# Designing a nanobody against a Rokubacteria thioesterase

The target is a thioesterase from Candidatus Rokubacteria bacterium.

Target sequence: MTEPSFPGLVPGLRGERKAMVTRSMATTHAGGSGVLMAAWMILEMELTAQDSTQRFLPEGYTTVGYEICVRHRRPTPVGESFVTRTELLEVDGRKLLFRVEAHNPRELIGEGTLRRTIVRQGRLG

Starting nanobody, numbered sequentially along the chain: QVQLVESGGGSVQAGGSLRLSCAASGSTSSIVLTGWYRQAPGKQRELVAAIGRSGKTGYADFVKGRFTISRDNAKNTVYLQMNSLKPEDTAVYYCKAVAPDPDDPARLNDYWGQGTQVTVSS

Here is the predicted structure of the unmutated complex.
Amino acid sequence: MTEPSFPGLVPGLRGERKAMVTRSMATTHAGGSGVLMAAWMILEMELTAQDSTQRFLPEGYTTVGYEICVRHRRPTPVGESFVTRTELLEVDGRKLLFRVEAHNPRELIGEGTLRRTIVRQGRLG
Amino acid sequence: QVQLVESGGGSVQAGGSLRLSCAASGSTSSIVLTGWYRQAPGKQRELVAAIGRSGKTGYADFVKGRFTISRDNAKNTVYLQMNSLKPEDTAVYYCKAVAPDPDDPARLNDYWGQGTQVTVSS
């Protein structure tokens, strides 16, 4: 067995990030003054998953995404906040499965799963 | 579509042991994560231990070494063996399962038991 072990990187681990919808994160092609693009919501979800696990990895290691299965269900206007939350569901060697959700102040706006793998970033010199 | 029933709570002297059980029914083959949480009066509910579908386990820092989570797939039951109990472990212990929403199987839901009281006296 040559699989690495990462103490503290265990099922149940959670992450959370809060963001404000800015004009650069929004689209107006659906009408109105702008609503959060699905791609920006997904970026925040990926960042939340990455941030939630980083402190448990050795120096020089990170995670990279390789599967995103997410639905964007409800709009969030420019100027409103949303929160992304992740929960680590499975750790299988270096492969990680996350549950992910996003909420605006009123309701769930997106949900799904992310798969990420632990990789070495390369040398620091 | 998953129902959870906790049992095994009770009163015990400091240093004692208890084993909690979380029996699952319904769509149990769809469960991807089962965890134990606890809530002491005036505190937020906090993770104690979790077990994933693959059997990998995780523990909160405050309980590592004293508690063991395990699963019996034939009985659809997850256990929390609690040893070396301290008064600080006094709380209501809840079981949670993460599994698909019955109305939208592409979504994952939290299913909670009703909780079981654990009281540790000095």

All structures and outcomes here are computed predictions, not measurements, and real binding may differ.

## Candidate 1: G58W and D110W

Under G58W and D110W, predicted affinity falls sharply from that of the starting design. In the starting binder, Gly58 in CDR2 grazes target Val10 and Pro11, while Asp110 in CDR3 forms a salt bridge with target Arg99. The candidate cannot be placed reliably on the target, so crowding and a lost charge pair are only plausible causes.

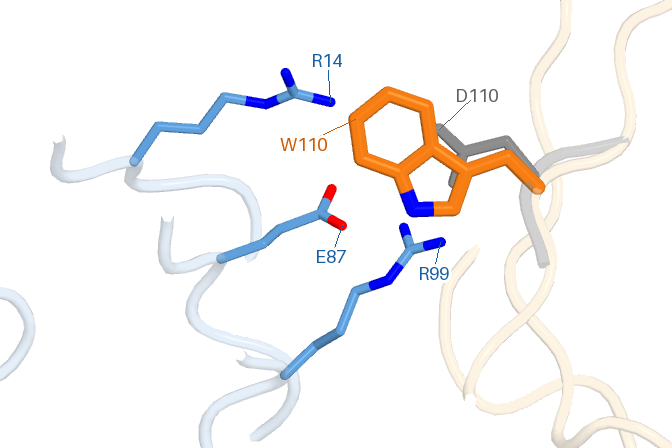
D110W overlaid on the earlier design's pose, with the old side chain gray, the new one orange, and target Arg14, Glu87 and Arg99 blue. Here and below, any dashes link polar atoms that lie close in one sampled model; a bond that most other predictions lack is treated as absent in the text.

## Candidate 2: V32F and T57K

Bearing V32F and T57K, the binder is predicted to bind more strongly, and it becomes the current lead. In CDR1, Val32 rests against target Leu89, and the larger Phe32 also reaches target Leu97. Binder position 57 only brushes target Val10 and Pro11, before and after. Wider hydrophobic contact may explain the gain, though neither change is tested alone.

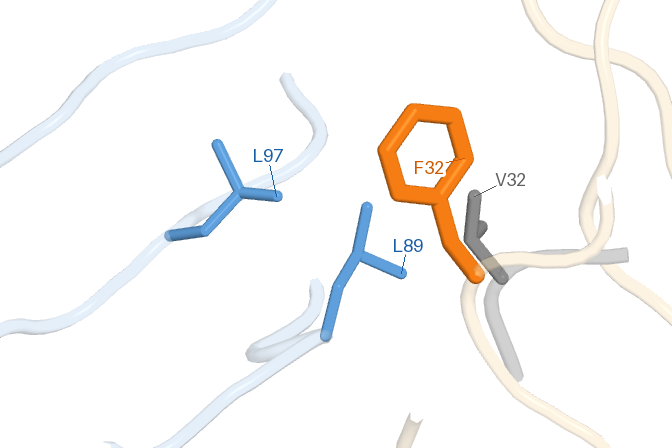
V32F beside target Leu89 and Leu97.

## Candidate 3: F32G and L33E

Carrying F32G and L33E, the binder forms a much weaker modelled interaction than the current lead. Gly32 gives up the ring's contact with target Leu89 and Leu97. Binder Leu33 lies against target Pro11, Glu87 and Leu89; its replacement keeps the Leu89 contact and hydrogen-bonds to the target's Gly12 backbone, but brings negative charge close to Glu87. Repulsion and lost packing probably outweigh the new bond.

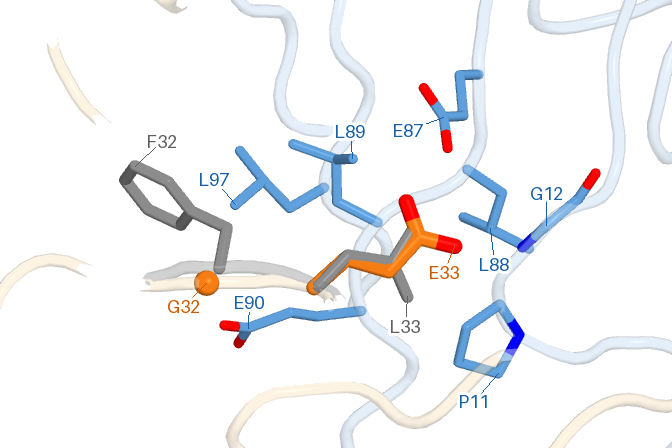
L33E and F32G with target Pro11, Gly12, Glu87, Leu89 and Leu97.

## Candidate 4: D104F and D110Q

Following D104F and D110Q, computed binding is greatly reduced. In CDR3, Asp104 forms salt bridges with target Arg71 and Arg73, whereas Phe104 hardly reaches Arg71. Binder Gln110 still touches target Arg99 but has no charge to pair with it. These target arginines appear to favor acidic partners.

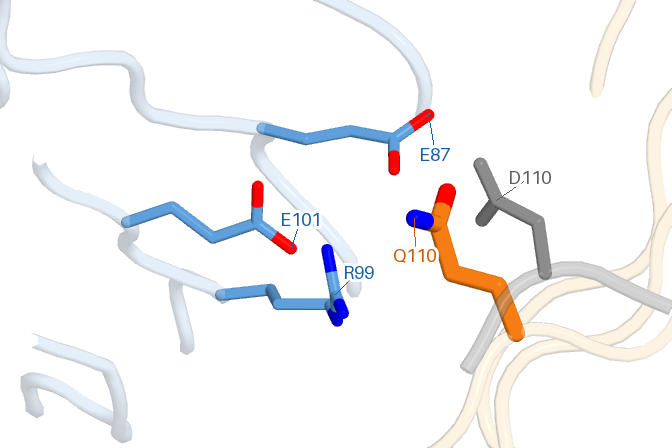
D110Q near target Glu87, Arg99 and Glu101.

## Candidate 5: G58D and D104G

Computationally, the binder carrying G58D and D104G compares very unfavorably with the current lead. No dependable pose emerges, so its contacts are unknown. The changes add a charged side chain where the binder skims target Val10 and Pro11, and remove the acid that pairs with target Arg71 and Arg73. Either could be costly.

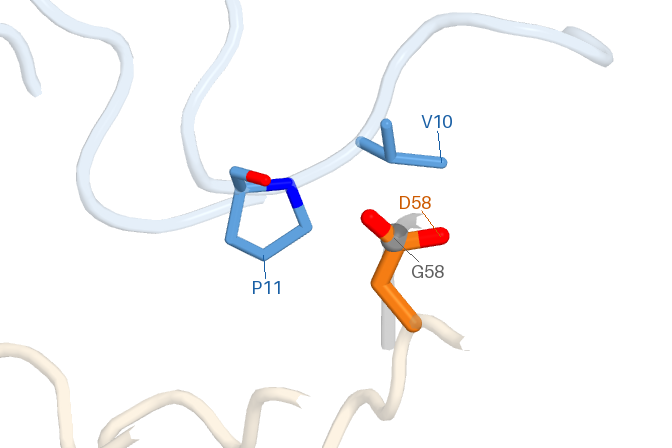
G58D beside target Val10 and Pro11.

## Candidate 6: L33Q and K56R

Following L33Q and K56R, the complex is predicted to be more stable, and both changes join the current lead. Like the leucine before it, binder Gln33 contacts target Leu89, but it adds hydrogen bonds to the backbone of target Leu88 and Leu89. In CDR2, Arg56 keeps the lysine's packing against target Pro11 and Val91 and adds hydrogen bonds to the target's loop backbone at Phe6 and Leu9.

Amide and guanidinium groups suit exposed backbone, which may explain the gain. Elsewhere, binder Ser54 picks up contact with target Asp92, while binder Leu47 leaves target Gly12 and binder Lys96 loses its salt bridge to target Glu87.

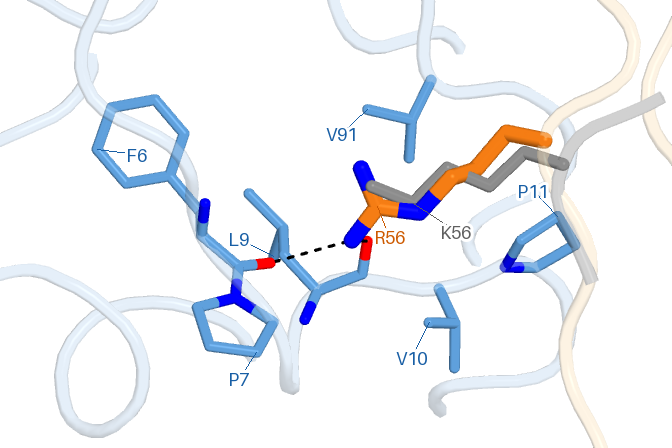
K56R with target Phe6, Leu9, Pro11 and Val91.

## Candidate 7: R53S and D104S

Under R53S and D104S, expected affinity goes down. In CDR2, Arg53 only skims target Glu90, whereas Ser53 hydrogen-bonds to it. Binder Ser104, however, offers just a hydrogen bond to target Arg71 in place of the aspartate's salt bridges, and nearby Arg107 and Leu108 of the binder also shed interactions. The losses in CDR3 seem to exceed the gain in CDR2.

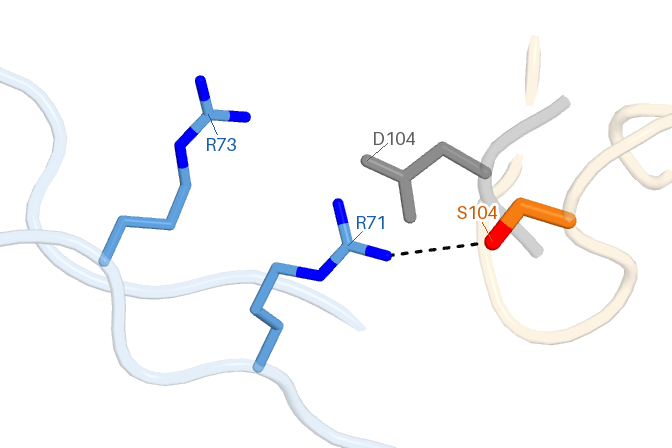
D104S beside target Arg71 and Arg73.

## Candidate 8: G52A, V98P and D104E

Bearing G52A, V98P and D104E, the binder is predicted to bind far less strongly. Its Ala52 sits more closely against target Pro11 and Glu90 than glycine does, but its Pro98 loses the valine's packing with target Leu89. Binder Glu104 keeps the negative charge yet loses the salt bridges to target Arg71 and Arg73. Side-chain length may matter here, or the proline may reshape CDR3.

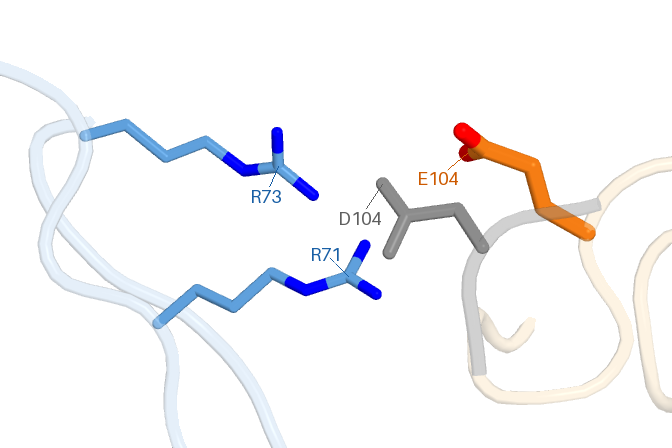
D104E beside target Arg71 and Arg73.

## Candidate 9: F32S, R56P and D110G

Carrying F32S, R56P and D110G, the binder has a far weaker predicted interaction than the current lead. Its placement is too uncertain to show new contacts. The changes remove the side chains that cover target Leu89 and Leu97, bond to the target's Phe6 and Leu9 backbone, and pair with target Arg99. Their separate costs cannot be told apart.

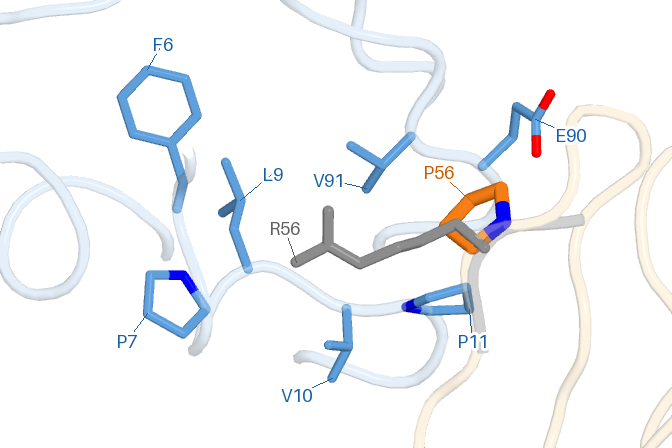
R56P overlaid on the earlier design's pose, with target Phe6, Leu9, Pro11 and Val91.

## Candidate 10: Q33D and S54H

Following Q33D and S54H, modelled binding is sharply reduced. Binder Asp33 still touches target Leu89, but lacks the glutamine's bonds to the backbone and sits near the like-charged target Glu87. Binder His54 stays against target Asp92 without the serine's hydrogen bond to the target's Val91 backbone. A restored salt bridge from binder Lys96 to target Glu87 apparently cannot compensate.

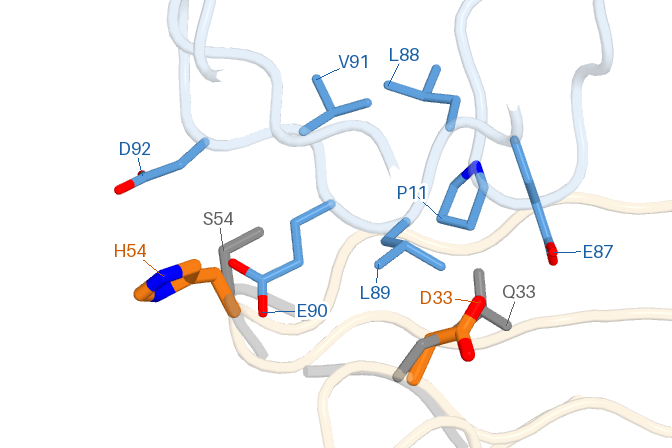
Q33D and S54H with target Glu87, Leu88, Leu89, Val91 and Asp92.

## Candidate 11: A50V and G58L

Computationally, the binder with A50V and G58L fares much worse than the current lead. Its original Ala50 and Gly58 both lightly touch target Pro11, and the candidate yields no trustworthy pose. There may be little room for larger side chains opposite this target loop, which would fit the results with tryptophan and aspartate at binder position 58.

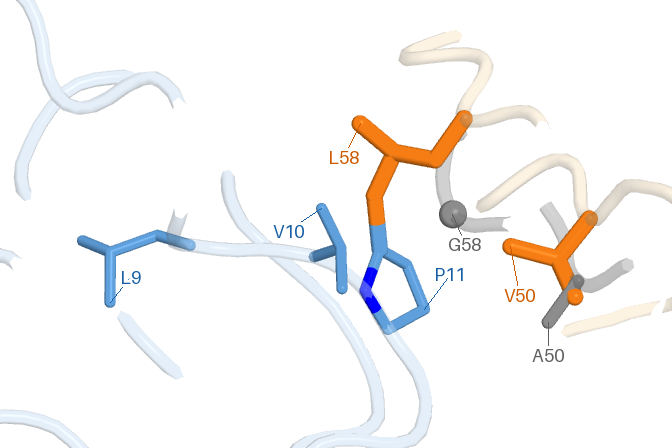
G58L and A50V near target Leu9, Val10 and Pro11.

## Candidate 12: F32V and Q33R

Following F32V and Q33R, the predicted complex is much less stable. Binder Val32 retains contact with target Leu97 but not Leu89. Binder Arg33 gains a salt bridge with target Glu87 while giving up the glutamine's bonds to the target's Leu88 and Leu89 backbone. Binder Val98 also leaves target Leu89, so a looser hold on this strand is a likely cause.

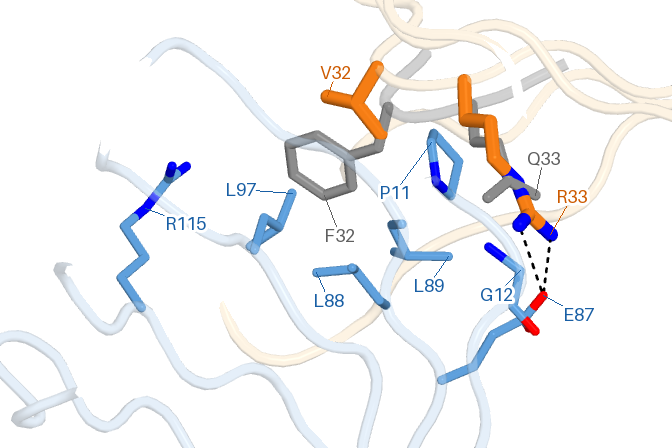
Q33R and F32V with target Glu87, Leu88, Leu89 and Leu97.

## Candidate 13: Q33V, K57L and D104Q

Under Q33V, K57L and D104Q, computed affinity drops steeply. The binder's Val33 side chain cannot hydrogen-bond and scarcely reaches target Leu89, while its position 57 remains peripheral. Binder Gln104 replaces the aspartate's salt bridges with a hydrogen bond to target Arg73. Weaker polar anchoring in both CDR1 and CDR3 probably contributes.

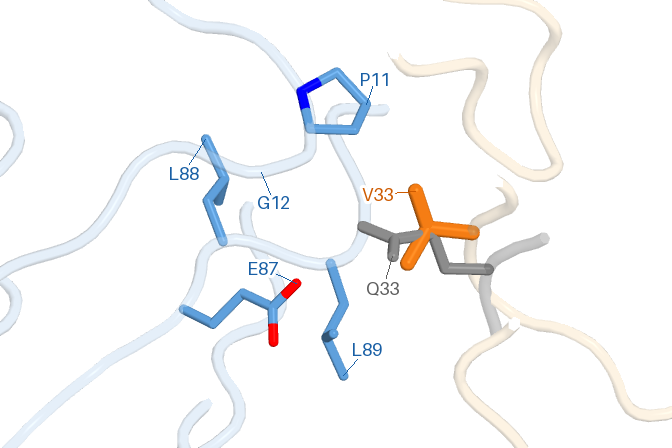
Q33V with target Pro11, Glu87, Leu88 and Leu89.

## Candidate 14: F32V, A99K and P100T

Bearing F32V, A99K and P100T, the binder is expected to bind more strongly, and it becomes the current lead. Its Val32 again keeps target Leu97 and releases Leu89. In CDR3, position 99 makes no lasting contact before or after, and Thr100 just grazes target Leu97, where proline has no steady contact.

These direct contacts do not explain the gain, but CDR3 may settle differently: binder Pro105 now rests on target Cys69 and makes a backbone hydrogen bond to target Thr113. Binder Gln33 gains contact with target Pro11 and loses its bond to target Leu88, while binder Asp104 lets go of target Arg73 and is no longer near the like-charged target Glu111.

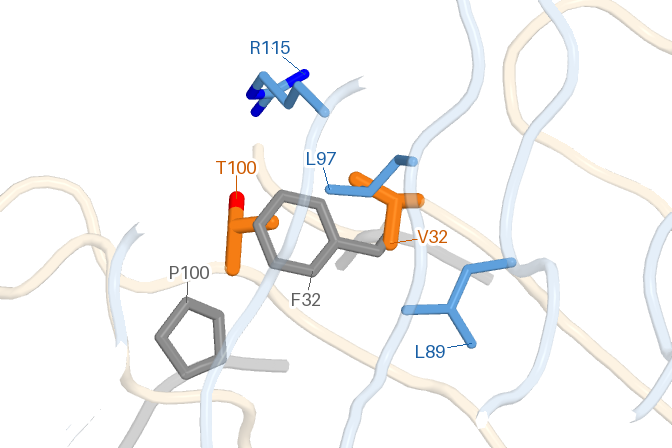
F32V and P100T with target Leu89, Leu97 and Arg115.

## Candidate 15: Q33R, R56K and K99A

Carrying Q33R, R56K and K99A, the binder forms a weaker modelled interaction than the current lead. Its Arg33 trades a hydrogen bond to the target's Leu89 backbone for a salt bridge with target Glu87. Its Lys56 preserves packing but loses the bonds to target Phe6 and Leu9, and its position 99 still has no lasting contact. Bonds to the target backbone again seem worth more than the added charge pair.

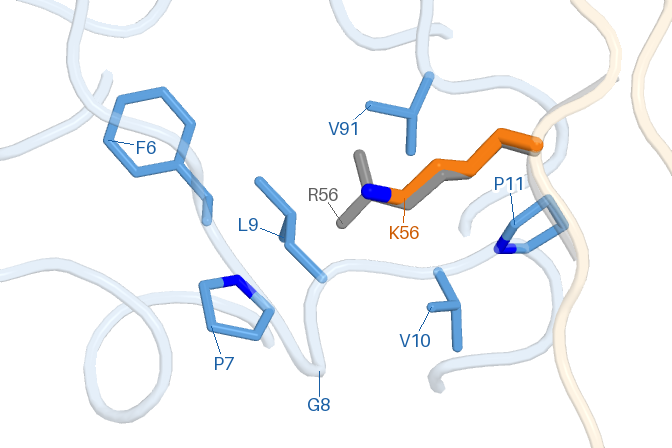
R56K with target Phe6, Leu9, Pro11 and Val91.

## Candidate 16: R56F and D110N

Following R56F and D110N, predicted binding is greatly reduced. Without a reliable pose, the explanation rests on chemistry. A phenyl ring cannot donate the arginine's hydrogen bonds to the target's Phe6 and Leu9 backbone, and neutral asparagine cannot form the aspartate's salt bridge with target Arg99.

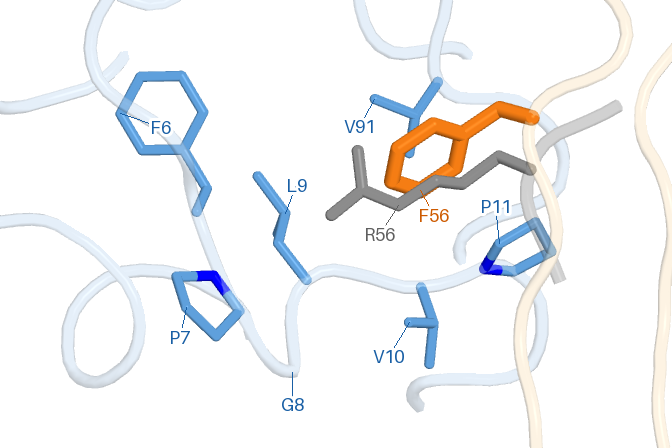
R56F with target Phe6, Leu9, Pro11 and Val91.

## Final design

Candidate 14 is the best overall, with a confidently modelled interface and far better predicted binding than the start. It carries L33Q, K56R, T57K, A99K and P100T, with position 32 back at valine.

Final sequence: QVQLVESGGGSVQAGGSLRLSCAASGSTSSIVQTGWYRQAPGKQRELVAAIGRSGRKGYADFVKGRFTISRDNAKNTVYLQMNSLKPEDTAVYYCKAVKTDPDDPARLNDYWGQGTQVTVSS

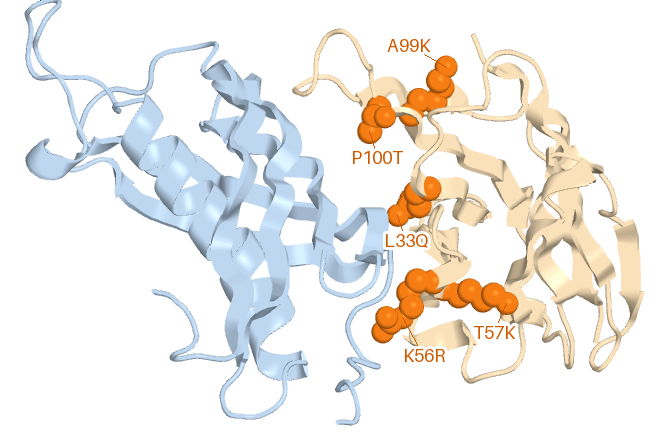
The final complex, with the target pale blue, the binder pale orange and side chains that differ from the start as orange spheres.

## What this target wants from a binder

The predictions favor side chains that hydrogen-bond to the target's backbone while packing beside it: Gln33 at target Leu89, Arg56 at the target loop from Phe6 to Pro11, and Ser54 at target Val91 and Asp92. They also favor aspartates at binder positions 104 and 110, opposite target Arg71 and Arg99. Hydrophobic contact comes from valine or phenylalanine at binder position 32 on target Leu97, binder Pro105 and Ala106 on target Cys69, and binder Leu108 on target Leu89.

On the binder, the predictions disfavor a charged residue or valine at 33, glycine or serine at 32, anything larger than glycine at 58, and replacement of Arg56, Asp104 or Asp110. Even similar residues, lysine at 56 and glutamate at 104, fail to reproduce the modelled bonds. Every candidate combines changes, so these preferences are inferred from recurring patterns.